Target, a bacterial cupin type-2 domain-containing protein: MADKTVSYAKEFSKPDERREFKGHGHLDVLSFENGREGVSIGKGVFEPGWKWTNDLKPLAGTESCEAEHTGYCLKGKMVIKMNDGKEFTIKEGEAFYISPGHDAWVVGNEPCELLDFSGFREYAKAKDKKEAA

Starting antibody Fv: VH: EVQLQESGPSLVKPSQTLSLTCSVTGDSISSDIWSWIRKFPGNKLEYMGYIDYDGDTEYHPSLKSRISITRDTSKNQYYLQLNSVTTEDTATYYCASTVKKVWGAGTTVTVSS VL: DIVLTQSPATLSVTPGDSVSLSCRASQSIDGNLHWYQQKSHESPRLLIKYATTLMSGIPSRFSGSGSGTDFTLSINSVETEDFGMYFCQQVKNNLRTFGGGTKLEIK

Co-folded model of the target and the binder:
Amino acid sequence: MADKTVSYAKEFSKPDERREFKGHGHLDVLSFENGREGVSIGKGVFEPGWKWTNDLKPLAGTESCEAEHTGYCLKGKMVIKMNDGKEFTIKEGEAFYISPGHDAWVVGNEPCELLDFSGFREYAKAKDKKEAA
Amino acid sequence: EVQLQESGPSLVKPSQTLSLTCSVTGDSISSDIWSWIRKFPGNKLEYMGYIDYDGDTEYHPSLKSRISITRDTSKNQYYLQLNSVTTEDTATYYCASTVKKVWGAGTTVTVSS
Amino acid sequence: DIVLTQSPATLSVTPGDSVSLSCRASQSIDGNLHWYQQKSHESPRLLIKYATTLMSGIPSRFSGSGSGTDFTLSINSVETEDFGMYFCQQVKNNLRTFGGGTKLEIK
């Protein structure tokens, strides 16, 4: 890799990678590699009917989502249910932190769109990120 | 196979309340988001509102003062109530689901004295 | 509110012609658009979800394109069973508004 670009911008309409959620949405990833370990920003588009247990658990191979998420809700609403039973709703305009050990699902009749600044980096890519071809 | 069927009166007088039932078979009403949509004589469609998994509703702003969407999970049905109808409410009314993307056959309601 | 404008209002064609139907949104809805077909005395049938995804069981002569504000439904070689009304629906917001429709009729 011989990248010489130091400062630059990208748009999610041309993602470096797209990962599919079996018809209930997708994750677009923008990767930035500039002299340090890769930095990624993810944009998840979660359609009505999306639920982590149904749509991502088969790929993750764990009982619950073990990823840590720091991000921002661009549109819609999502309920987060922690393994201890605590529930809360992320909605448009909110920044969020979600610790490991949770389930999640879209609420409402519109897609939920989230930016993720940390957790999507390893989401469904630890083994094979090629399922969506 | 998921099926939706509308039922209710075909004729309602002005100022009365229009009440329709959507009966769902082949799926649990708790597993989807359910809406009412109507088609006016000029082939214009209007999304009236919906009821979600938790029973929360949202309604078209022009109808908000007189519409109610409710459900009965034990009967696997959901309902439209539209108060104070006028002849402008004459339409074919459909129930529909968001996740399964299924529509009922529709029921035509005429508002006339 | 997001307004969808469909054009033309009526399209008269001969079977075998290829056609394009337009839907324009008053603001960006990204790819959040559905296309429906409604024939006389039938309920609407979903043809295309999210602008480009053909629903199972829909003939491959139907396709959708566009994003943002401008969307197109294309029918390659219209067949007699294709005549009827076509509606676009925005699905970006909870209240899923419809366009005014295009009538596809035999010339």

The site combines the target's loop residues His24, Glu47 to Gly49 and Val106 to Pro111 with strand residues Val45, Lys75, Lys77 and Glu113. At the start, both antibody chains converge on Asn109. Antibody residues are labelled VH or VL and numbered sequentially along each chain; unlabelled residues belong to the target. All structures and effects on binding come from computation, not experiment.

## Design 1: VL V91S

VL Val91, in CDR-L3, only grazes Glu110 and Pro111. With serine there, predicted affinity decreases sharply, and no reliable binding pose emerges. Such light contacts do not explain the loss; valine may instead support the loop's shape.

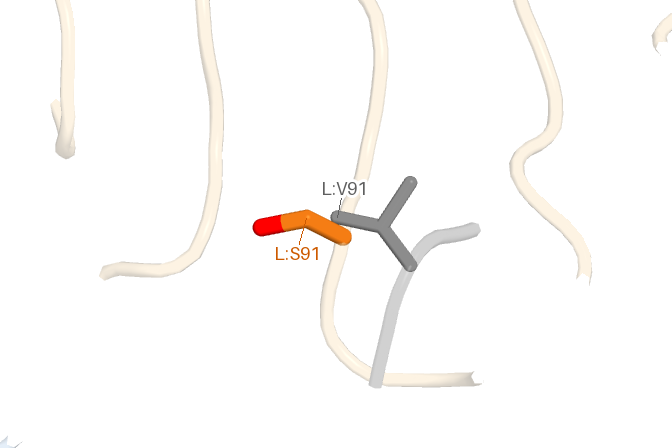
VL V91S, with the old side chain gray and the new orange; target residues, blue in other close-ups, are too distant to appear. Dashes in these pictures mark polar contacts in a single prediction; the text follows the consensus of the predictions, so the two can differ.

## Design 2: VH Y53Q

VH Tyr53, in CDR-H2, makes marginal contact with Gly49 and Val106. Glutamine is predicted to strengthen binding, and this design becomes the baseline. VH Gln53 hydrogen-bonds to the Gly108 backbone, while CDR-L3 gains backbone bonds to Lys75 and Glu110. A flexible amide probably suits the exposed target backbone better than a bulky ring.

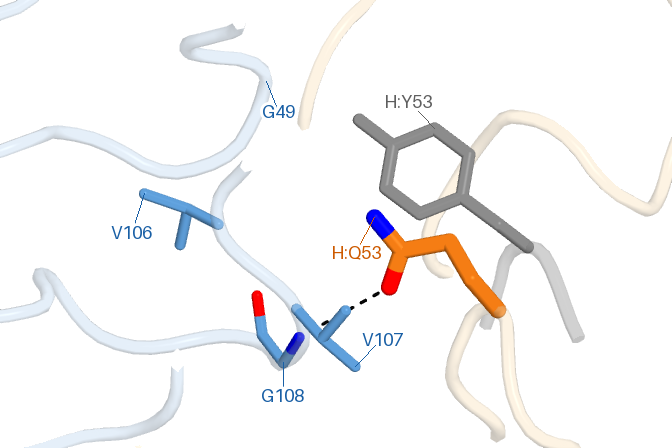
VH Y53Q beside Gly49, Val106, Val107 and Gly108.

## Design 3: VH Y50R and D56V, VL Y50L

VH Tyr50 rests against Asn109, VH Asp56 forms a salt bridge with Lys77, and VL Tyr50 lies against Glu47. Replacing all three sends computed binding far down, leaving no dependable pose. Lost ring packing and a lost charge pair could both contribute.

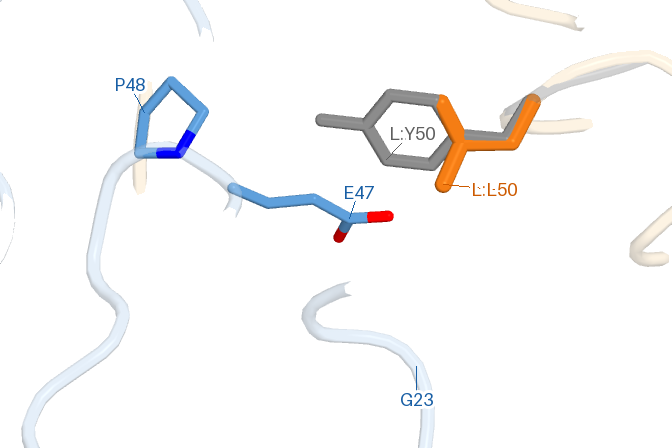
VL Y50L overlaid on the baseline pose, near Gly23, Glu47 and Pro48.

## Design 4: VL N32Y, N94D and R96Y

VL Asn32 just reaches Pro111, VL Asn94 packs and hydrogen-bonds along Asn109 and Glu110, and VL Arg96 touches Asn109 and bonds to its backbone. The modelled interface improves, and all three mutations enter the baseline.

VL Tyr32 spreads across Val45, Lys75, Pro111 and Glu113, hydrogen-bonding to the last. VL Tyr96 preserves the arginine's contacts, whereas VL Asp94 keeps only the bonds to Asn109, and VH Gln53 loses its Gly108 bond. Filling the space at VL 32 plausibly outweighs these losses, although that mutation is not tested alone.

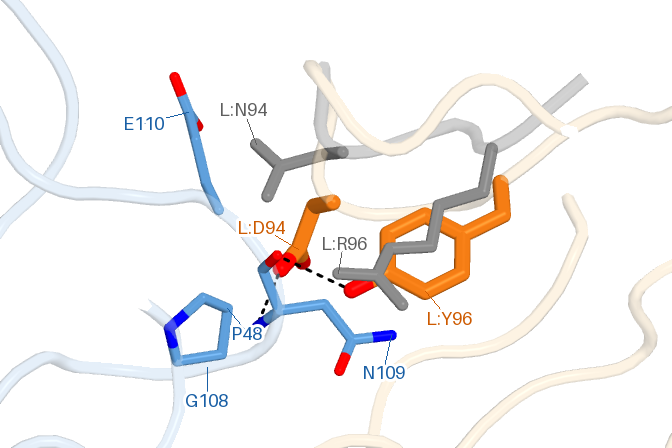
VL N94D and R96Y with Pro48, Gly108, Asn109 and Glu110.

## Design 5: VL I29V

VL Ile29, in CDR-L1, has no persistent target contact. Shortening it to valine leaves predicted affinity about level, so isoleucine stays. Valine also makes no lasting contact, which probably explains the tolerance.

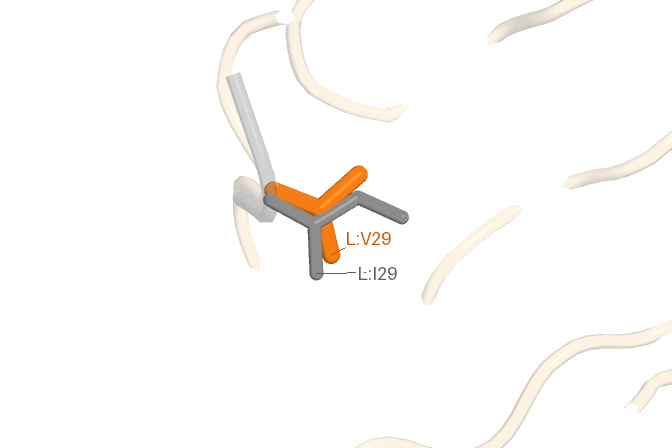
VL I29V, with no target residue near enough to show.

## Design 6: VH Y50H, VL D94N and Y96E

VH Tyr50 covers Gly108 and Asn109, while VL Asp94 and VL Tyr96 both bond to the Asn109 backbone. The modelled interface deteriorates severely. VH His50 still meets Asn109 and VL Glu96 hydrogen-bonds to it, but VL Asn94 scarcely engages. A looser hold on the target backbone may be responsible.

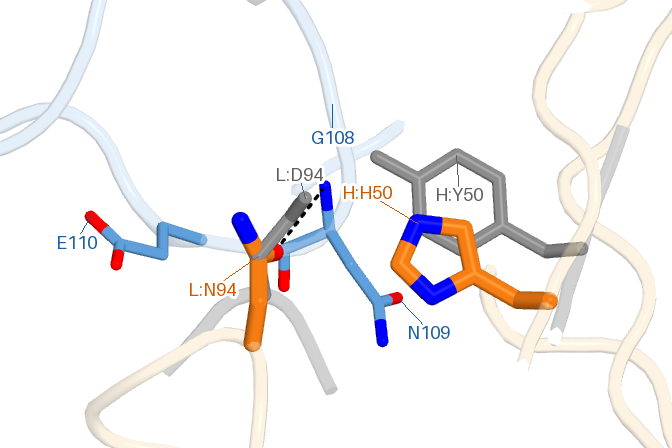
VL D94N and VH Y50H around Gly108, Asn109 and Glu110.

## Design 7: VH Y50F

This mutation removes just the hydroxyl from the ring lying against Gly108 and Asn109. Computed binding is essentially unchanged, and the baseline stands. VH Phe50 retains the Asn109 packing, suggesting that the hydroxyl is dispensable.

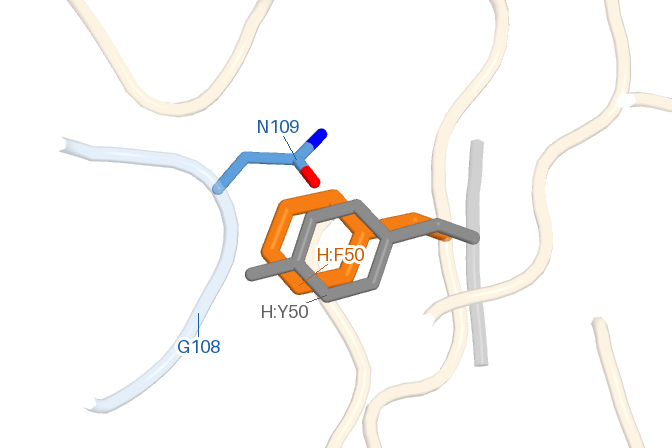
VH Y50F next to Gly108 and Asn109.

## Design 8: VH W34F and Y50I, VL K92F

VH Trp34 has no stable target contact, VH Tyr50 sits against Gly108 and Asn109, and VL Lys92 bonds to Lys75 through its own backbone. Predicted affinity increases, making this the new baseline.

VL Phe92 keeps the backbone bond and adds packing against Lys75, while VH Ile50 contacts Asn109 and VH Phe34 stays off the target. Elsewhere, VH Asp52 meets Val107, and VH Gln53 bonds to the Val106 and Gly108 backbones. A ring may suit the hydrocarbon stem of Lys75 better than another positive charge, and the smaller VH residues may let CDR-H2 settle closer; the contributions cannot be separated.

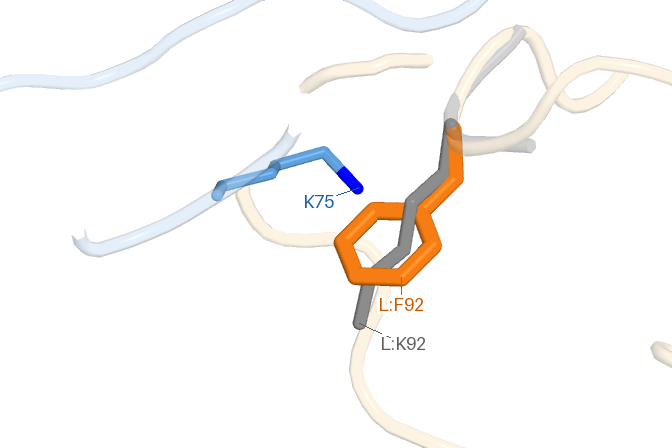
VL K92F beside Lys75.

## Design 9: VL Y32F, V91Y and F92L

VL Tyr32 bonds to Glu113 within its broad contact patch, VL Val91 brushes Asn109 and Pro111, and VL Phe92 leans on Lys75. Together the mutations are predicted to weaken binding greatly. VL Phe32 keeps the packing without the hydrogen bond, and VL Leu92 keeps only the backbone bond. VL Tyr91 reaches Glu47 and Pro111, but its bulk may shift the interface, since VH Tyr47 loses its bond to Asn109.

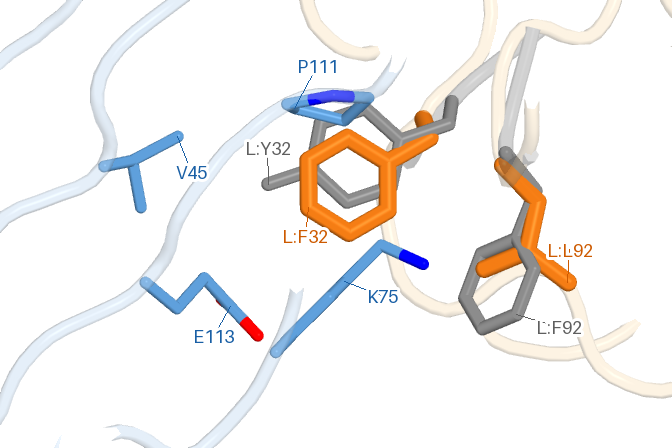
VL Y32F and F92L with Val45, Lys75, Pro111 and Glu113.

## Design 10: VH Q53T, VL F92D and D94Y

VH Gln53 bonds to the Val106 and Gly108 backbones, VL Phe92 contacts Lys75, and VL Asp94 bonds to the Asn109 and Glu110 backbones. Computed binding goes down steeply. VL Asp92 gains a salt bridge with Lys75, but VH Thr53 disengages and VL Tyr94 hydrogen-bonds only through its own backbone. The new charge pair apparently cannot offset the lost side-chain bonds to the loop.

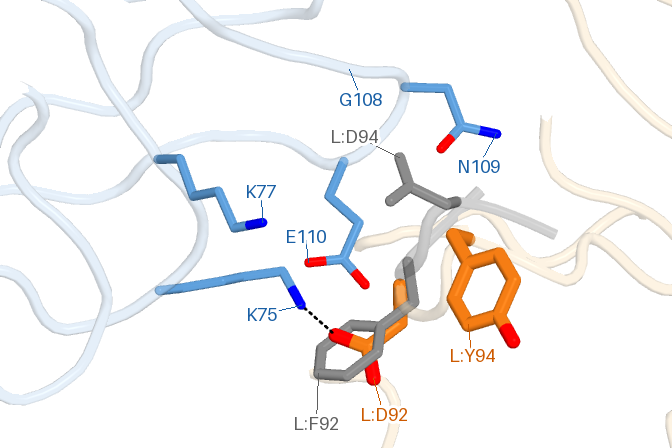
VL D94Y and F92D near Lys75, Lys77, Asn109 and Glu110.

## Design 11: VL D94E

VL Asp94 holds the Asn109 and Glu110 backbones, close to the negative charge of Glu110. Glutamate makes no appreciable difference to predicted affinity and is not adopted. It reaches Lys77 for a salt bridge but gives up the Glu110 backbone bond and remains near that like charge, so gain and loss may cancel.

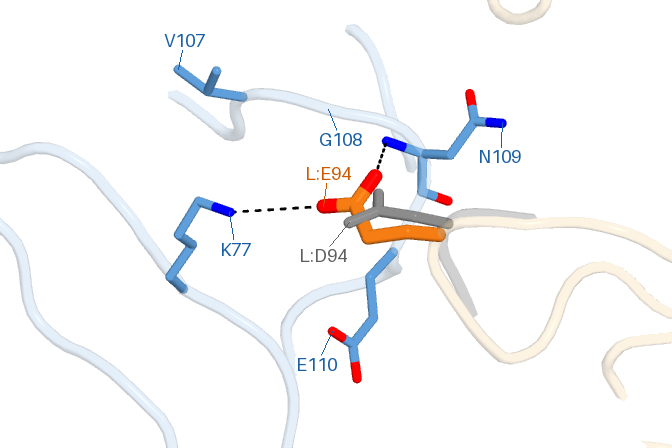
VL D94E with Lys77 and the loop from Val107 to Glu110.

## Design 12: VL D30Y, N93D and Y96F

VL Asp30 lies near the similarly charged Glu113, VL Asn93 skims Asn109 and Glu110, and VL Tyr96 bonds to the Asn109 backbone. The combination is predicted to diminish binding drastically, and its pose is uncertain. Possible causes include removing the hydroxyl at VL 96 and adding an acid near Glu110.

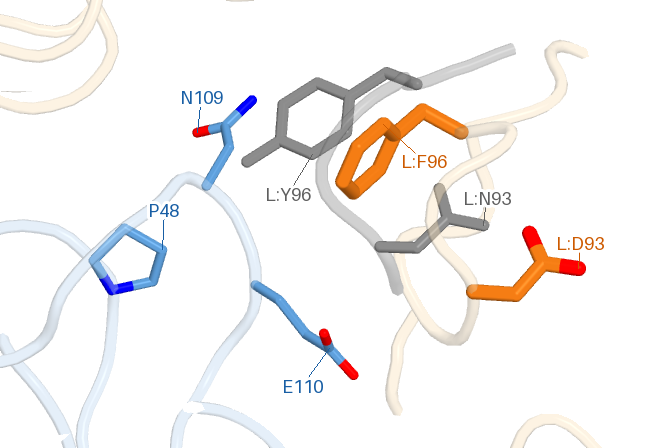
VL Y96F and N93D with Pro48, Asn109 and Glu110.

## Design 13: VL F92L, N93F and Y96R

In the baseline, VL Phe92 packs against Lys75, VL Asn93 hardly contacts the target, and VL Tyr96 holds Asn109. Predicted affinity decreases. VL Leu92 preserves the Lys75 contacts and VL Phe93 remains peripheral, but VL Arg96 loses the hold on Asn109. That loss is a likely cause, though arginine makes these contacts before Design 4, so its fit seems to depend on its neighbours.

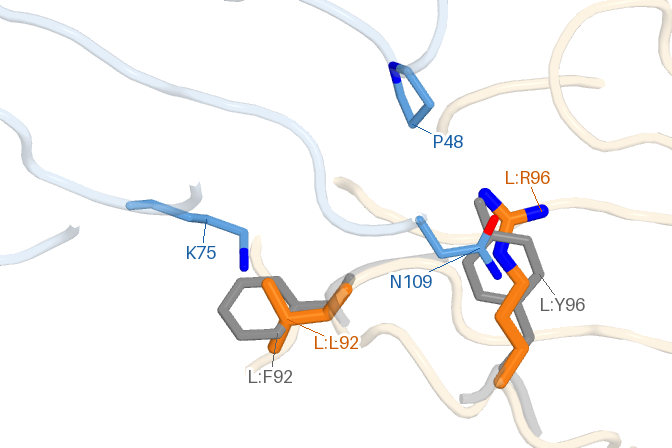
VL F92L and Y96R near Pro48, Lys75 and Asn109.

## Design 14: VH V99T

VH Val99, in CDR-H3, nestles against His24 and Gly49. Swapping one methyl for a hydroxyl makes the modelled interface deteriorate markedly. VH Thr99 keeps only His24, and CDR-H2 loses contacts with Val106 and Val107. Because the two side chains are similar in shape, the cost probably comes from placing a polar group in a snug contact.

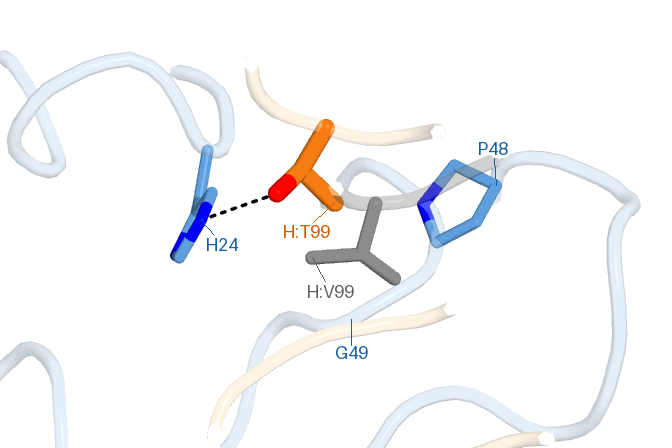
VH V99T among His24, Pro48 and Gly49.

## Design 15: VH I33W and I50V, VL F92Q

VH Ile33, VH Ile50 and VL Phe92 pack against Gly108, Asn109 and Lys75, respectively. Computed binding drops a long way, with no trustworthy pose to inspect. Tryptophan may crowd the target loop, while the other mutations reduce nonpolar surface.

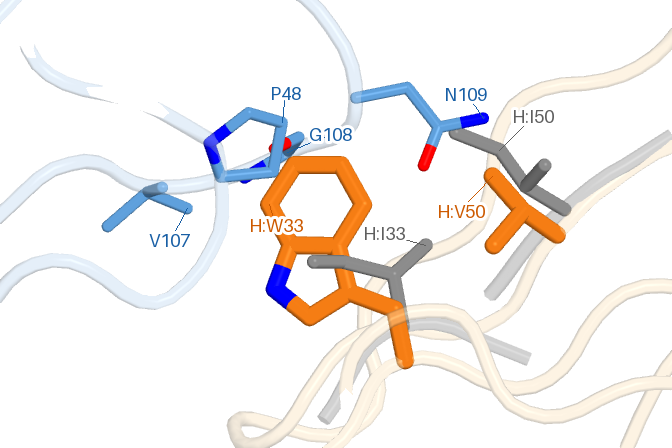
VH I33W and I50V superimposed on the baseline pose, beside Pro48, Val107, Gly108 and Asn109.

## Design 16: VL Y32N, F92K and Y96R

These mutations restore the starting residues in place of rings that contact the Val45 and Glu113 patch, Lys75 and Asn109, respectively. The reversal is predicted to weaken binding substantially. All three restored residues make only glancing contact, and new salt bridges to Lys75 and Glu47 do not compensate. The rings therefore appear important as a group.

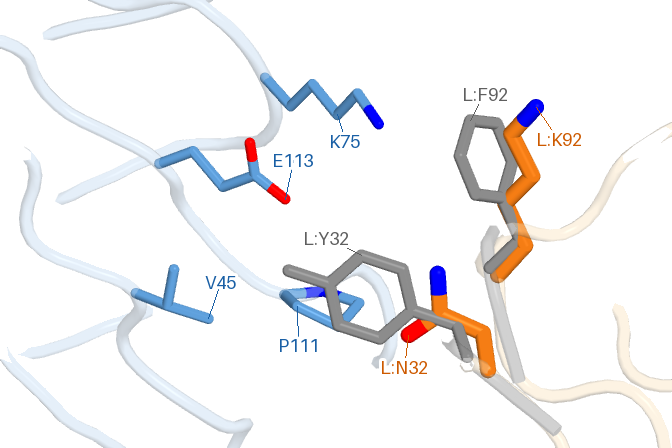
VL Y32N and F92K with Val45, Lys75, Pro111 and Glu113.

## What the predictions favor

The best overall is Design 8: VH: EVQLQESGPSLVKPSQTLSLTCSVTGDSISSDIFSWIRKFPGNKLEYMGIIDQDGDTEYHPSLKSRISITRDTSKNQYYLQLNSVTTEDTATYYCASTVKKVWGAGTTVTVSS VL: DIVLTQSPATLSVTPGDSVSLSCRASQSIDGYLHWYQQKSHESPRLLIKYATTLMSGIPSRFSGSGSGTDFTLSINSVETEDFGMYFCQQVFNDLYTFGGGTKLEIK

It carries VH W34F, Y50I and Y53Q with VL N32Y, K92F, N94D and R96Y. Its predicted binding is far stronger than that of the starting Fv, and its interface is modelled with confidence.

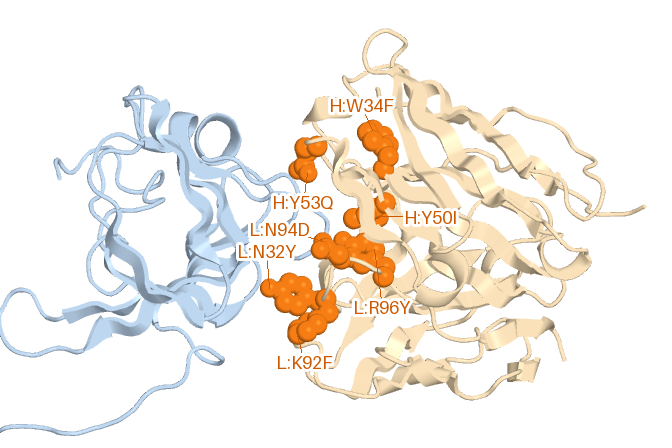
The final complex, with the target pale blue, the binder pale orange and the mutated side chains as orange spheres.

The predictions favor a binder that surrounds Asn109 and hydrogen-bonds to the backbone of its loop. Glutamine at VH 53, aspartate or glutamate at VL 94 and tyrosine at VL 96 supply those bonds, while VH Tyr47 and VH Thr98 also bond to Asn109. VH 50 offers packing and needs no hydroxyl. On the neighbouring strands, the preference is for tyrosine at VL 32, bonding to Glu113, and phenylalanine at VL 92, against Lys75, although the evidence for the VL rings comes only from combined mutations.

Valine is best kept at VH 99 and VL 91, where single polar replacements sharply reduce predicted affinity. Large rings at VH 33 or VL 91 also look risky, with less certainty. Finally, the predictions discourage trading packing or backbone bonds for salt bridges to Glu47 or Lys75, which repeatedly fail to make up the difference.